The target is an acylphosphatase from Pseudomonadota: MRRAVHVVITGRVQGVGFRAFVEREAEALRLEGWVRNRRDGTVEAVFAGDEGEIQHILMELNAGPPAAAVTDVRTGPYEGPIPPGFSSLPTA

The starting antibody Fv, numbered sequentially along each chain: VH: QVQLVQSGAEVKKPGASVKVSCKAFGYTFTGYFMHWVRQAPGQGLEWVGWINAKTGETKYAQKFQGRVTMTRDTSISTAYMELSRLRSDDTAVYYCARLNRRRRSLRLDVWGQGTMVTVSS VL: DIQMTQSPSSVSASVGDRVTIACRASQDISSKLNWYQQRPGKAPQLLIYAADKLQSGVPSRFSGSGSGTDFTLTINSLQPEDFATYYCQQSRDPPWTFGGGTKLEIK

Here is the predicted structure of the unmutated complex.
Amino acid sequence: MRRAVHVVITGRVQGVGFRAFVEREAEALRLEGWVRNRRDGTVEAVFAGDEGEIQHILMELNAGPPAAAVTDVRTGPYEGPIPPGFSSLPTA
Amino acid sequence: QVQLVQSGAEVKKPGASVKVSCKAFGYTFTGYFMHWVRQAPGQGLEWVGWINAKTGETKYAQKFQGRVTMTRDTSISTAYMELSRLRSDDTAVYYCARLNRRRRSLRLDVWGQGTMVTVSS
Amino acid sequence: DIQMTQSPSSVSASVGDRVTIACRASQDISSKLNWYQQRPGKAPQLLIYAADKLQSGVPSRFSGSGSGTDFTLTINSLQPEDFATYYCQQSRDPPWTFGGGTKLEIK
């Protein structure tokens, strides 16, 4: 079953290779969507794809790359555009 | 060698609490989630929940929400599961198991030896 | 919650036999299925992951197949150490649920 989720990741998550980590994991799981830094210090992402792969990447986000210290992974519904592939977007 | 070693058997009365430990050897403890699974005598396996060893974040099966607490101590590579307000139907062997996330799959690849918890009046 | 149904609940077989064990999911789990072996008095051990991938150290007489809702564990040429209980487990959606088990007994 295909769906899309909006995710906000909180903690020491910027400047630690988080976006590159998300891109690698999302591509390996064949998920579409995007990731970006937010000016409030969080990382924001959207994932679209199979439910099983979405559950998998949520666990990867919880673990984070080695230099990160994730304190929260908040999910919600997403109804916006999803371009093909998976990309890093500019900080917003 | 990768190994999970659990604390010894416990006998408890209804209403008490129990805390089971699971010490990890031979791998980077904080790189993996630890799962807890129980098995009542003569019965199948039932998932209790997981803890992220790095951050301490947890997720519990709804059946145990409010009665189970999972913690860990990264300085001694040990995970803990505490179950409160014990009932006789909590009598089971409690296992810890390491989650492997590689190769686009999620599986419990290393298990502790189990801890028998007996709840009787 | 995704329910996992195993059949048969028990089977008697002889050393050298071929045995198949079925597992059915209540909804599509893709290939997110694991198989575990539990010998009497021991902890479970991972045999098969992602429906058909052998865990390291597991003999090649074990194999898994299936996707979607219907899965099979096959043991070719049973050995004495294979008499155990076998559990399937879905890893697609929490809570992660196990089948009820299939006890394989010596005839």

All structures and outcomes described here are computed predictions, and none has been tested by experiment.

The first candidate, light R92Y, moved predicted binding sharply upward. In CDR-L3, the arginine had formed a salt bridge with target D50 and rested against G52. The tyrosine hydrogen-bonded to target D50 and the backbone of M1, and lay across D50, E51 and G52. A broad ring with a polar tip apparently suited this patch better than a flexible cation. This candidate became the parent, the design to which further changes were made.

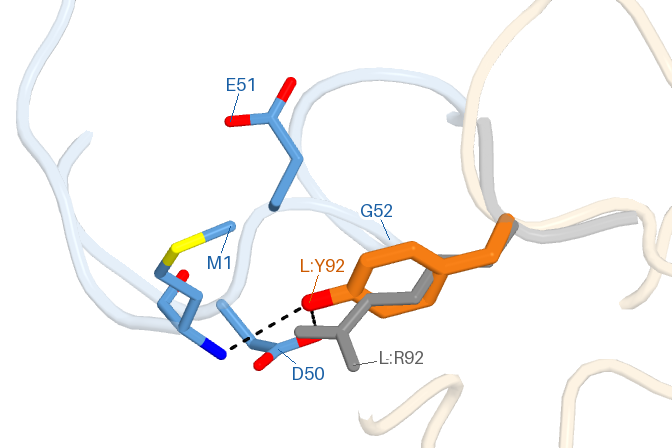
Light R92Y, with the old side chain in gray, the new one in orange, and target M1, D50, E51 and G52 in blue. Here and below, any dashes link polar atoms that lie close in one sampled model; only those that persist from model to model count as bonds in the text.

Heavy F33G was a large predicted setback. The CDR-H1 phenylalanine had covered M59, N62 and A63 on a target helix, and with glycine the complex could not be modelled reliably. Losing the ring probably removed a central hydrophobic contact and may also have loosened the loop.

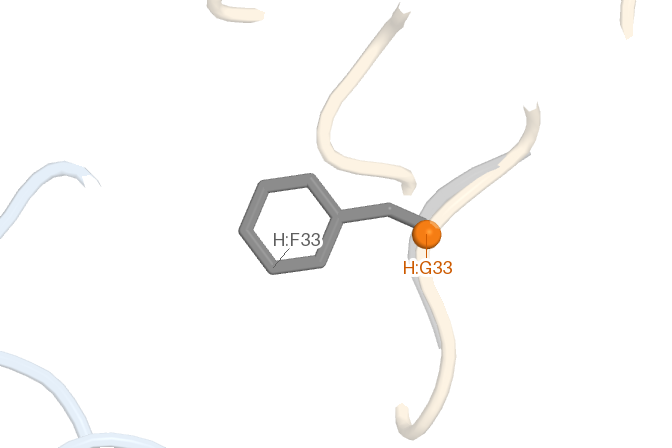
Heavy F33G, with the old binder laid onto the new pose and no target residue near enough to draw.

With heavy N52D, predicted binding fell far below the parent's. The CDR-H2 asparagine had hydrogen-bonded to the backbone of target N62, whereas the aspartate variant had no dependable placement. Aspartate is similar in shape but charged and unable to donate a hydrogen bond, and either difference could explain the loss.

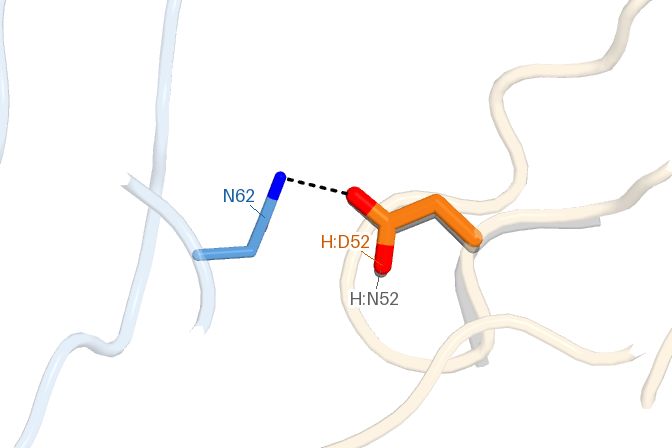
Heavy N52D and target N62, with the old binder superimposed on the new pose.

Light Y92D sent expected binding steeply downward. The tyrosine's contacts with target M1, D50, E51 and G52 gave way to an uncertain binding mode. Aspartate lacks the ring's reach and would presumably be repelled by the two acidic residues.

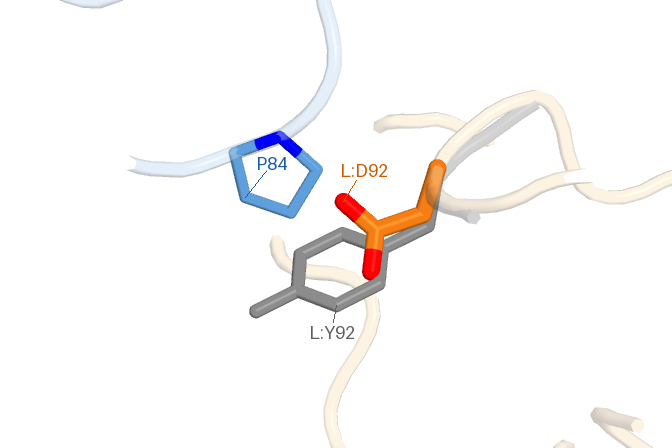
Light Y92D and target P84, with the old binder laid onto the new pose.

Light S30H was a predicted setback. The CDR-L1 serine had made no consistent contact with the target, and the histidine only grazed target D50. These contacts do not explain the decline.

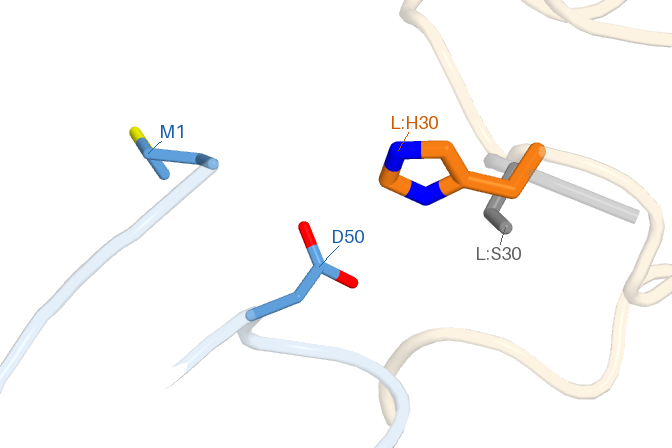
Light S30H with target M1 and D50.

Heavy F33V left computed binding far weaker than the parent's. Without the ring against target M59, N62 and A63, the binder again could not be placed with confidence. Valine is hydrophobic but short and branched, so hydrophobicity alone seemed insufficient here.

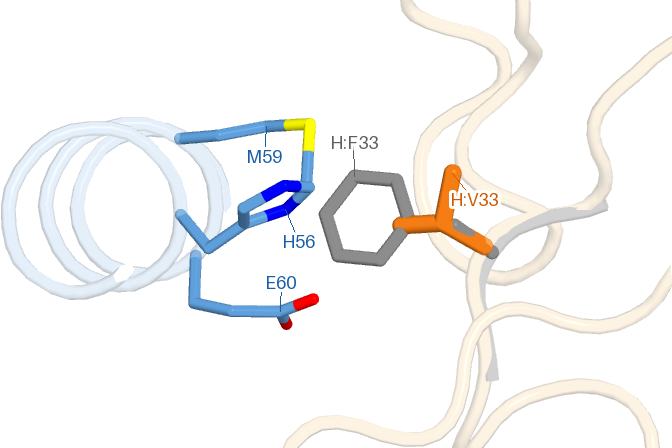
Heavy F33V and target H56, M59 and E60, with the old binder superimposed on the new pose.

For heavy T55N, the direction of predicted binding was upward. The CDR-H2 threonine had merely brushed target V70. Asparagine hydrogen-bonded to the backbones of target N62 and V70 and to the N62 side chain, while heavy L106 gained contact with target M59. An amide can both donate and accept hydrogen bonds, which probably let it bridge the helix and the nearby strand. The change was carried forward.

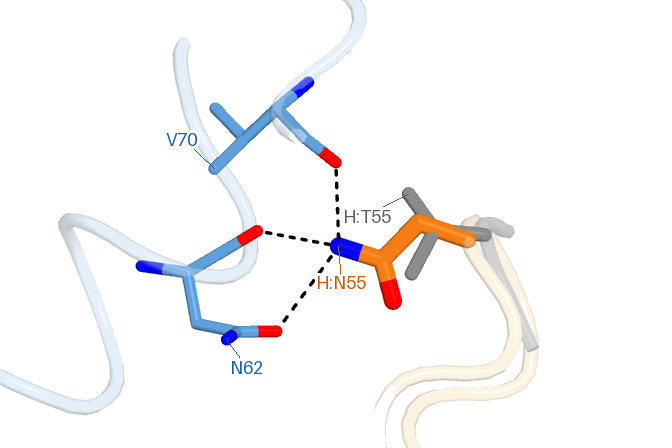
Heavy T55N with target N62 and V70.

Heavy F33L was a major setback in the predictions. Where phenylalanine had pressed against target M59 and N62, leucine scarcely reached M59. Heavy W50 also lost its contact with target M59, and heavy N55 lost both hydrogen bonds to target N62. The flat ring thus appeared to support its neighbours' contacts as well as making its own.

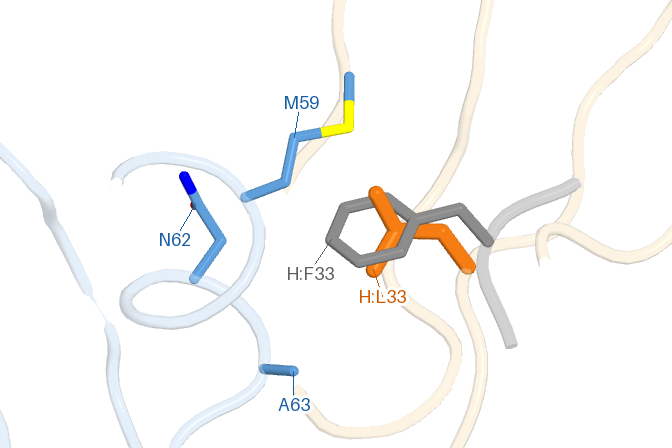
Heavy F33L with target M59, N62 and A63.

Light P94F raised modelled binding above the parent's. The CDR-L3 proline had rested on target Q55, whereas phenylalanine joined the hydrophobic side chains around target M59. Three hydrogen bonds disappeared: heavy K54 to the target A63 backbone, the heavy R101 backbone to target H56, and light D93 to target Q55. Aromatic rings pair well with methionine, and fuller burial of M59 plausibly outweighed those losses. This candidate became the parent.

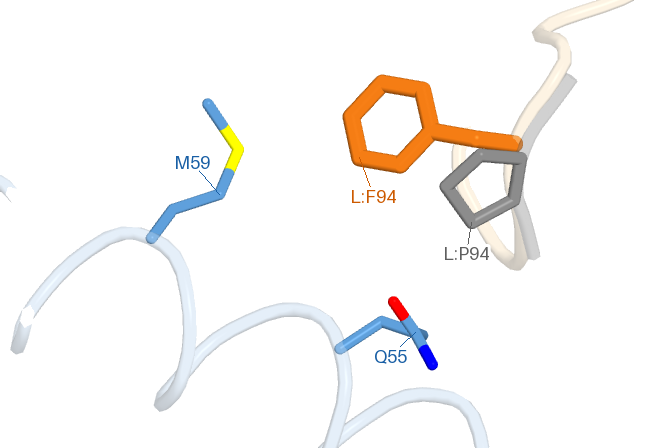
Light P94F with target Q55 and M59.

Light Y92R, a return to the starting residue, turned predicted binding sharply downward. Arginine restored the salt bridge with target D50 and bonded through its backbone to Q55, and heavy K54 regained its bond to target A63. These apparently could not replace the tyrosine's hydrogen bonds and its close fit over target D50, E51 and G52.

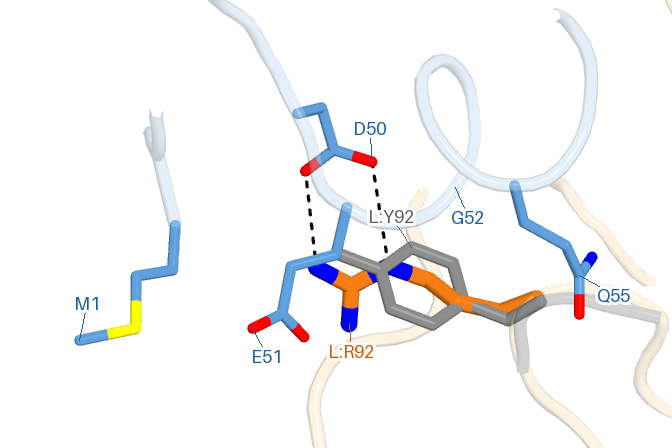
Light Y92R with target M1, D50, E51, G52 and Q55.

Heavy L99V was a setback for expected binding. The CDR-H3 leucine had nestled against target M59, but the shorter valine hardly met it, and heavy W50 lost its hold there too. Heavy K54 and R101 recovered their hydrogen bonds to target A63 and H56, again suggesting that those bonds mattered less than enclosing the methionine.

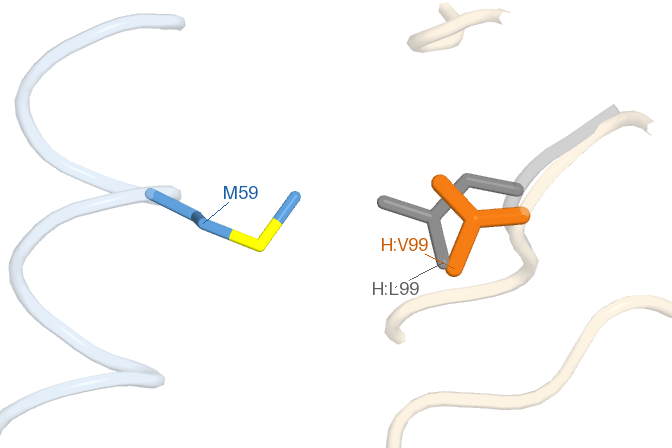
Heavy L99V with target M59.

With heavy H35Y, computed binding dropped far below the parent's. The CDR-H1 histidine had sat at the fringe of target M59. Tyrosine made no lasting target contact, and light F94 lost its contact with the methionine, although the same two bonds from heavy K54 and R101 returned. The larger ring may have crowded the side chains that enclosed M59.

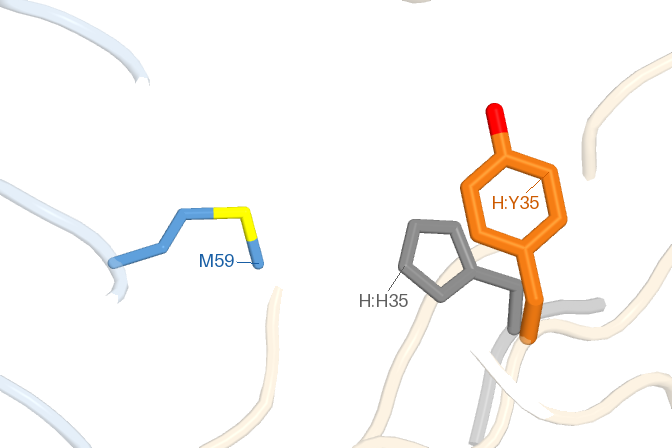
Heavy H35Y with target M59.

Heavy N55D drove predicted binding strongly downward. The asparagine's hydrogen bonds to target N62 and V70 dwindled to glancing contacts, and heavy N52 lost its bond to the target N62 side chain. Heavy K54 regained its bond to target A63. As at heavy position 52, the site seemed to need a neutral donor, since a carboxylate cannot satisfy backbone carbonyls.

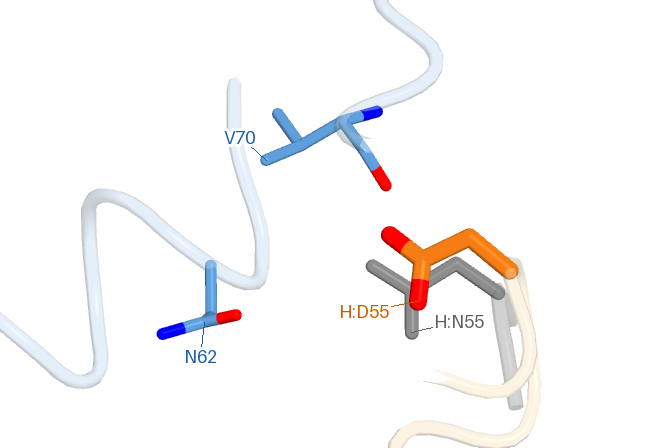
Heavy N55D with target N62 and V70.

Heavy F33E was a severe predicted setback. Glutamate still lay against target M59 but gave up the ring's contacts with N62 and A63. The smaller footprint probably hurt, as with the other replacements here, and burying a charge beside methionine may have added to the cost.

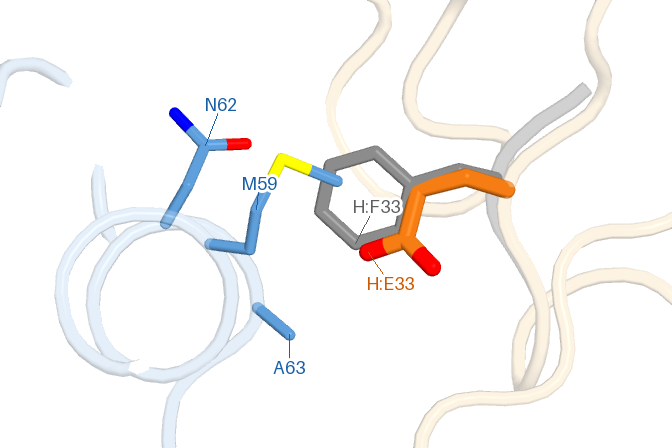
Heavy F33E with target M59, N62 and A63.

Light Y92N put modelled binding far beneath the parent's. Asparagine only skimmed target E51, G52 and Q55, and the hydrogen bonds to M1 and D50 were gone. Since neutral, acidic and basic replacements had all fared badly, the tyrosine's advantage seemed to lie in its shape and reach.

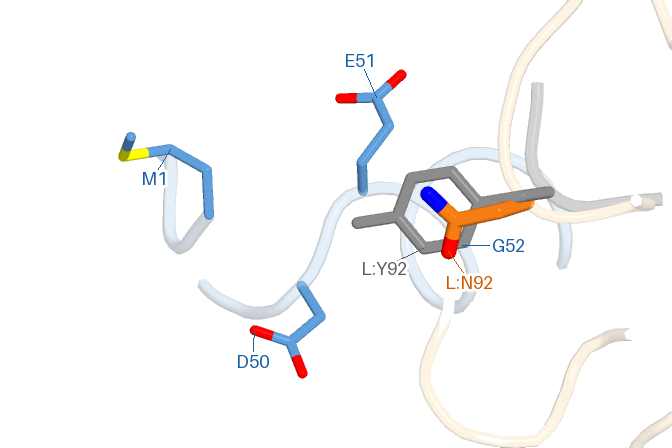
Light Y92N with target M1, D50, E51 and G52.

Heavy W50L shifted expected binding downward. The CDR-H2 tryptophan had leaned on target M59, which leucine touched only faintly. Heavy K54 recovered its bond to target A63, but this apparently did not compensate for removing the broad indole surface.

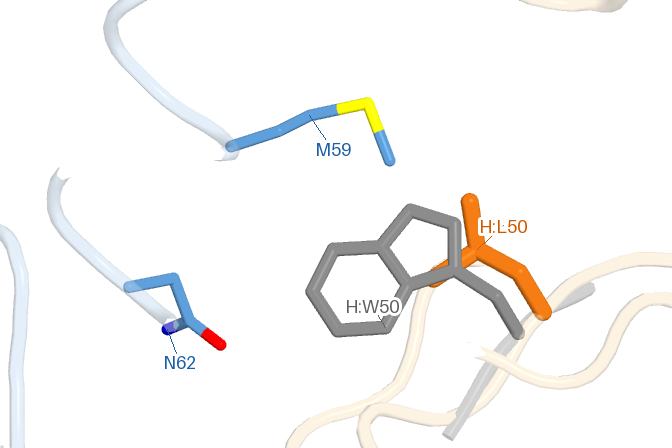
Heavy W50L with target M59 and N62.

Heavy E57L was a predicted improvement. The CDR-H2 glutamate had lain against target N62 and T71, with its negative charge close to that of D72. Leucine kept both contacts without the charge, and heavy W50 gained contact with target N62. Relief of repulsion was a likely cause, perhaps helped by the easier burial of a nonpolar side chain. The change was kept.

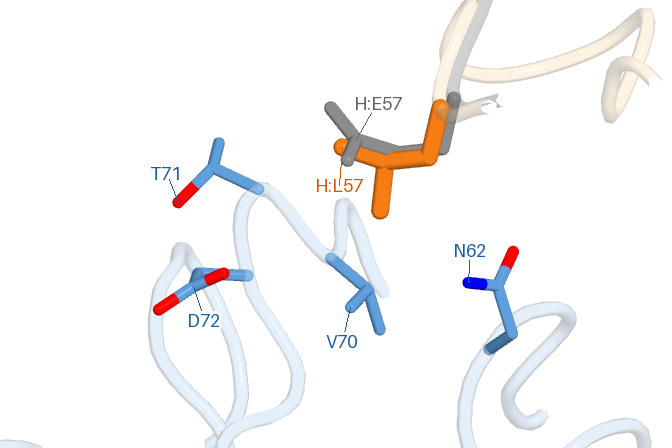
Heavy E57L with target N62, V70, T71 and D72.

Heavy H35V left predicted binding about level with the parent's. The histidine's marginal contact with target M59 vanished, light W96 came to rest on that methionine, and heavy F33 lost contact with target A63. The position seemed to tolerate a smaller residue more readily than a larger one. The parent was retained.

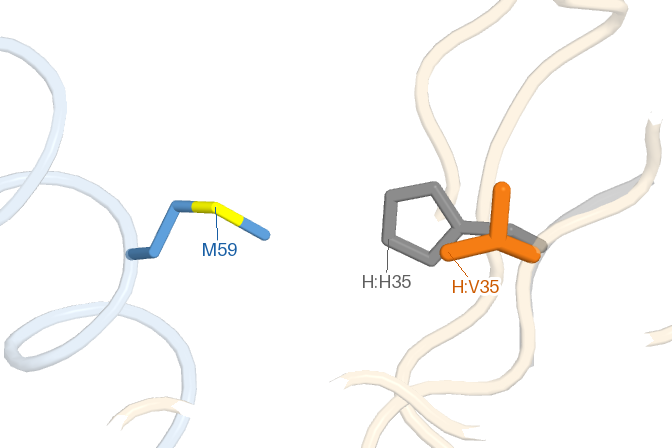
Heavy H35V with target M59.

The best design overall combined heavy T55N/E57L with light R92Y/P94F. Its interface was modelled with confidence, and its predicted binding was far better than that of the starting design: VH: QVQLVQSGAEVKKPGASVKVSCKAFGYTFTGYFMHWVRQAPGQGLEWVGWINAKNGLTKYAQKFQGRVTMTRDTSISTAYMELSRLRSDDTAVYYCARLNRRRRSLRLDVWGQGTMVTVSS VL: DIQMTQSPSSVSASVGDRVTIACRASQDISSKLNWYQQRPGKAPQLLIYAADKLQSGVPSRFSGSGSGTDFTLTINSLQPEDFATYYCQQSYDFPWTFGGGTKLEIK

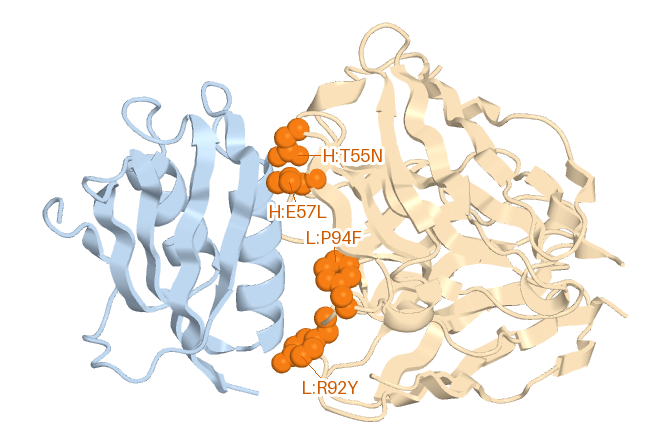
The whole final complex, with the target in pale blue, the binder in pale orange, and the side chains that differ from the start as orange spheres.

The predictions favor a binder that surrounds target M59 with large hydrophobic side chains: phenylalanine at heavy 33, tryptophan at heavy 50, leucine at heavy 99 and phenylalanine at light 94. Beside this core, they favor neutral amides at heavy 52 and 55, which between them hydrogen-bond to target N62 and the V70 backbone, and an uncharged leucine at heavy 57. At light 92 they favor tyrosine, whose ring covers target D50 to G52 while it bonds to M1 and D50. Salt bridges from heavy R101 to target E60 and from light K32 to target E53 also feature in the modelled interface, as do bonds from heavy K54 and R104 to the target backbone, though these positions were never varied.

The predictions disfavor smaller side chains at heavy 33, 50 and 99, a residue as bulky as tyrosine at heavy 35, and acidic residues at heavy 33, 52, 55 and 57 or light 92. Even beside the target's acidic patch, a close-fitting ring was predicted to serve better than an opposite charge.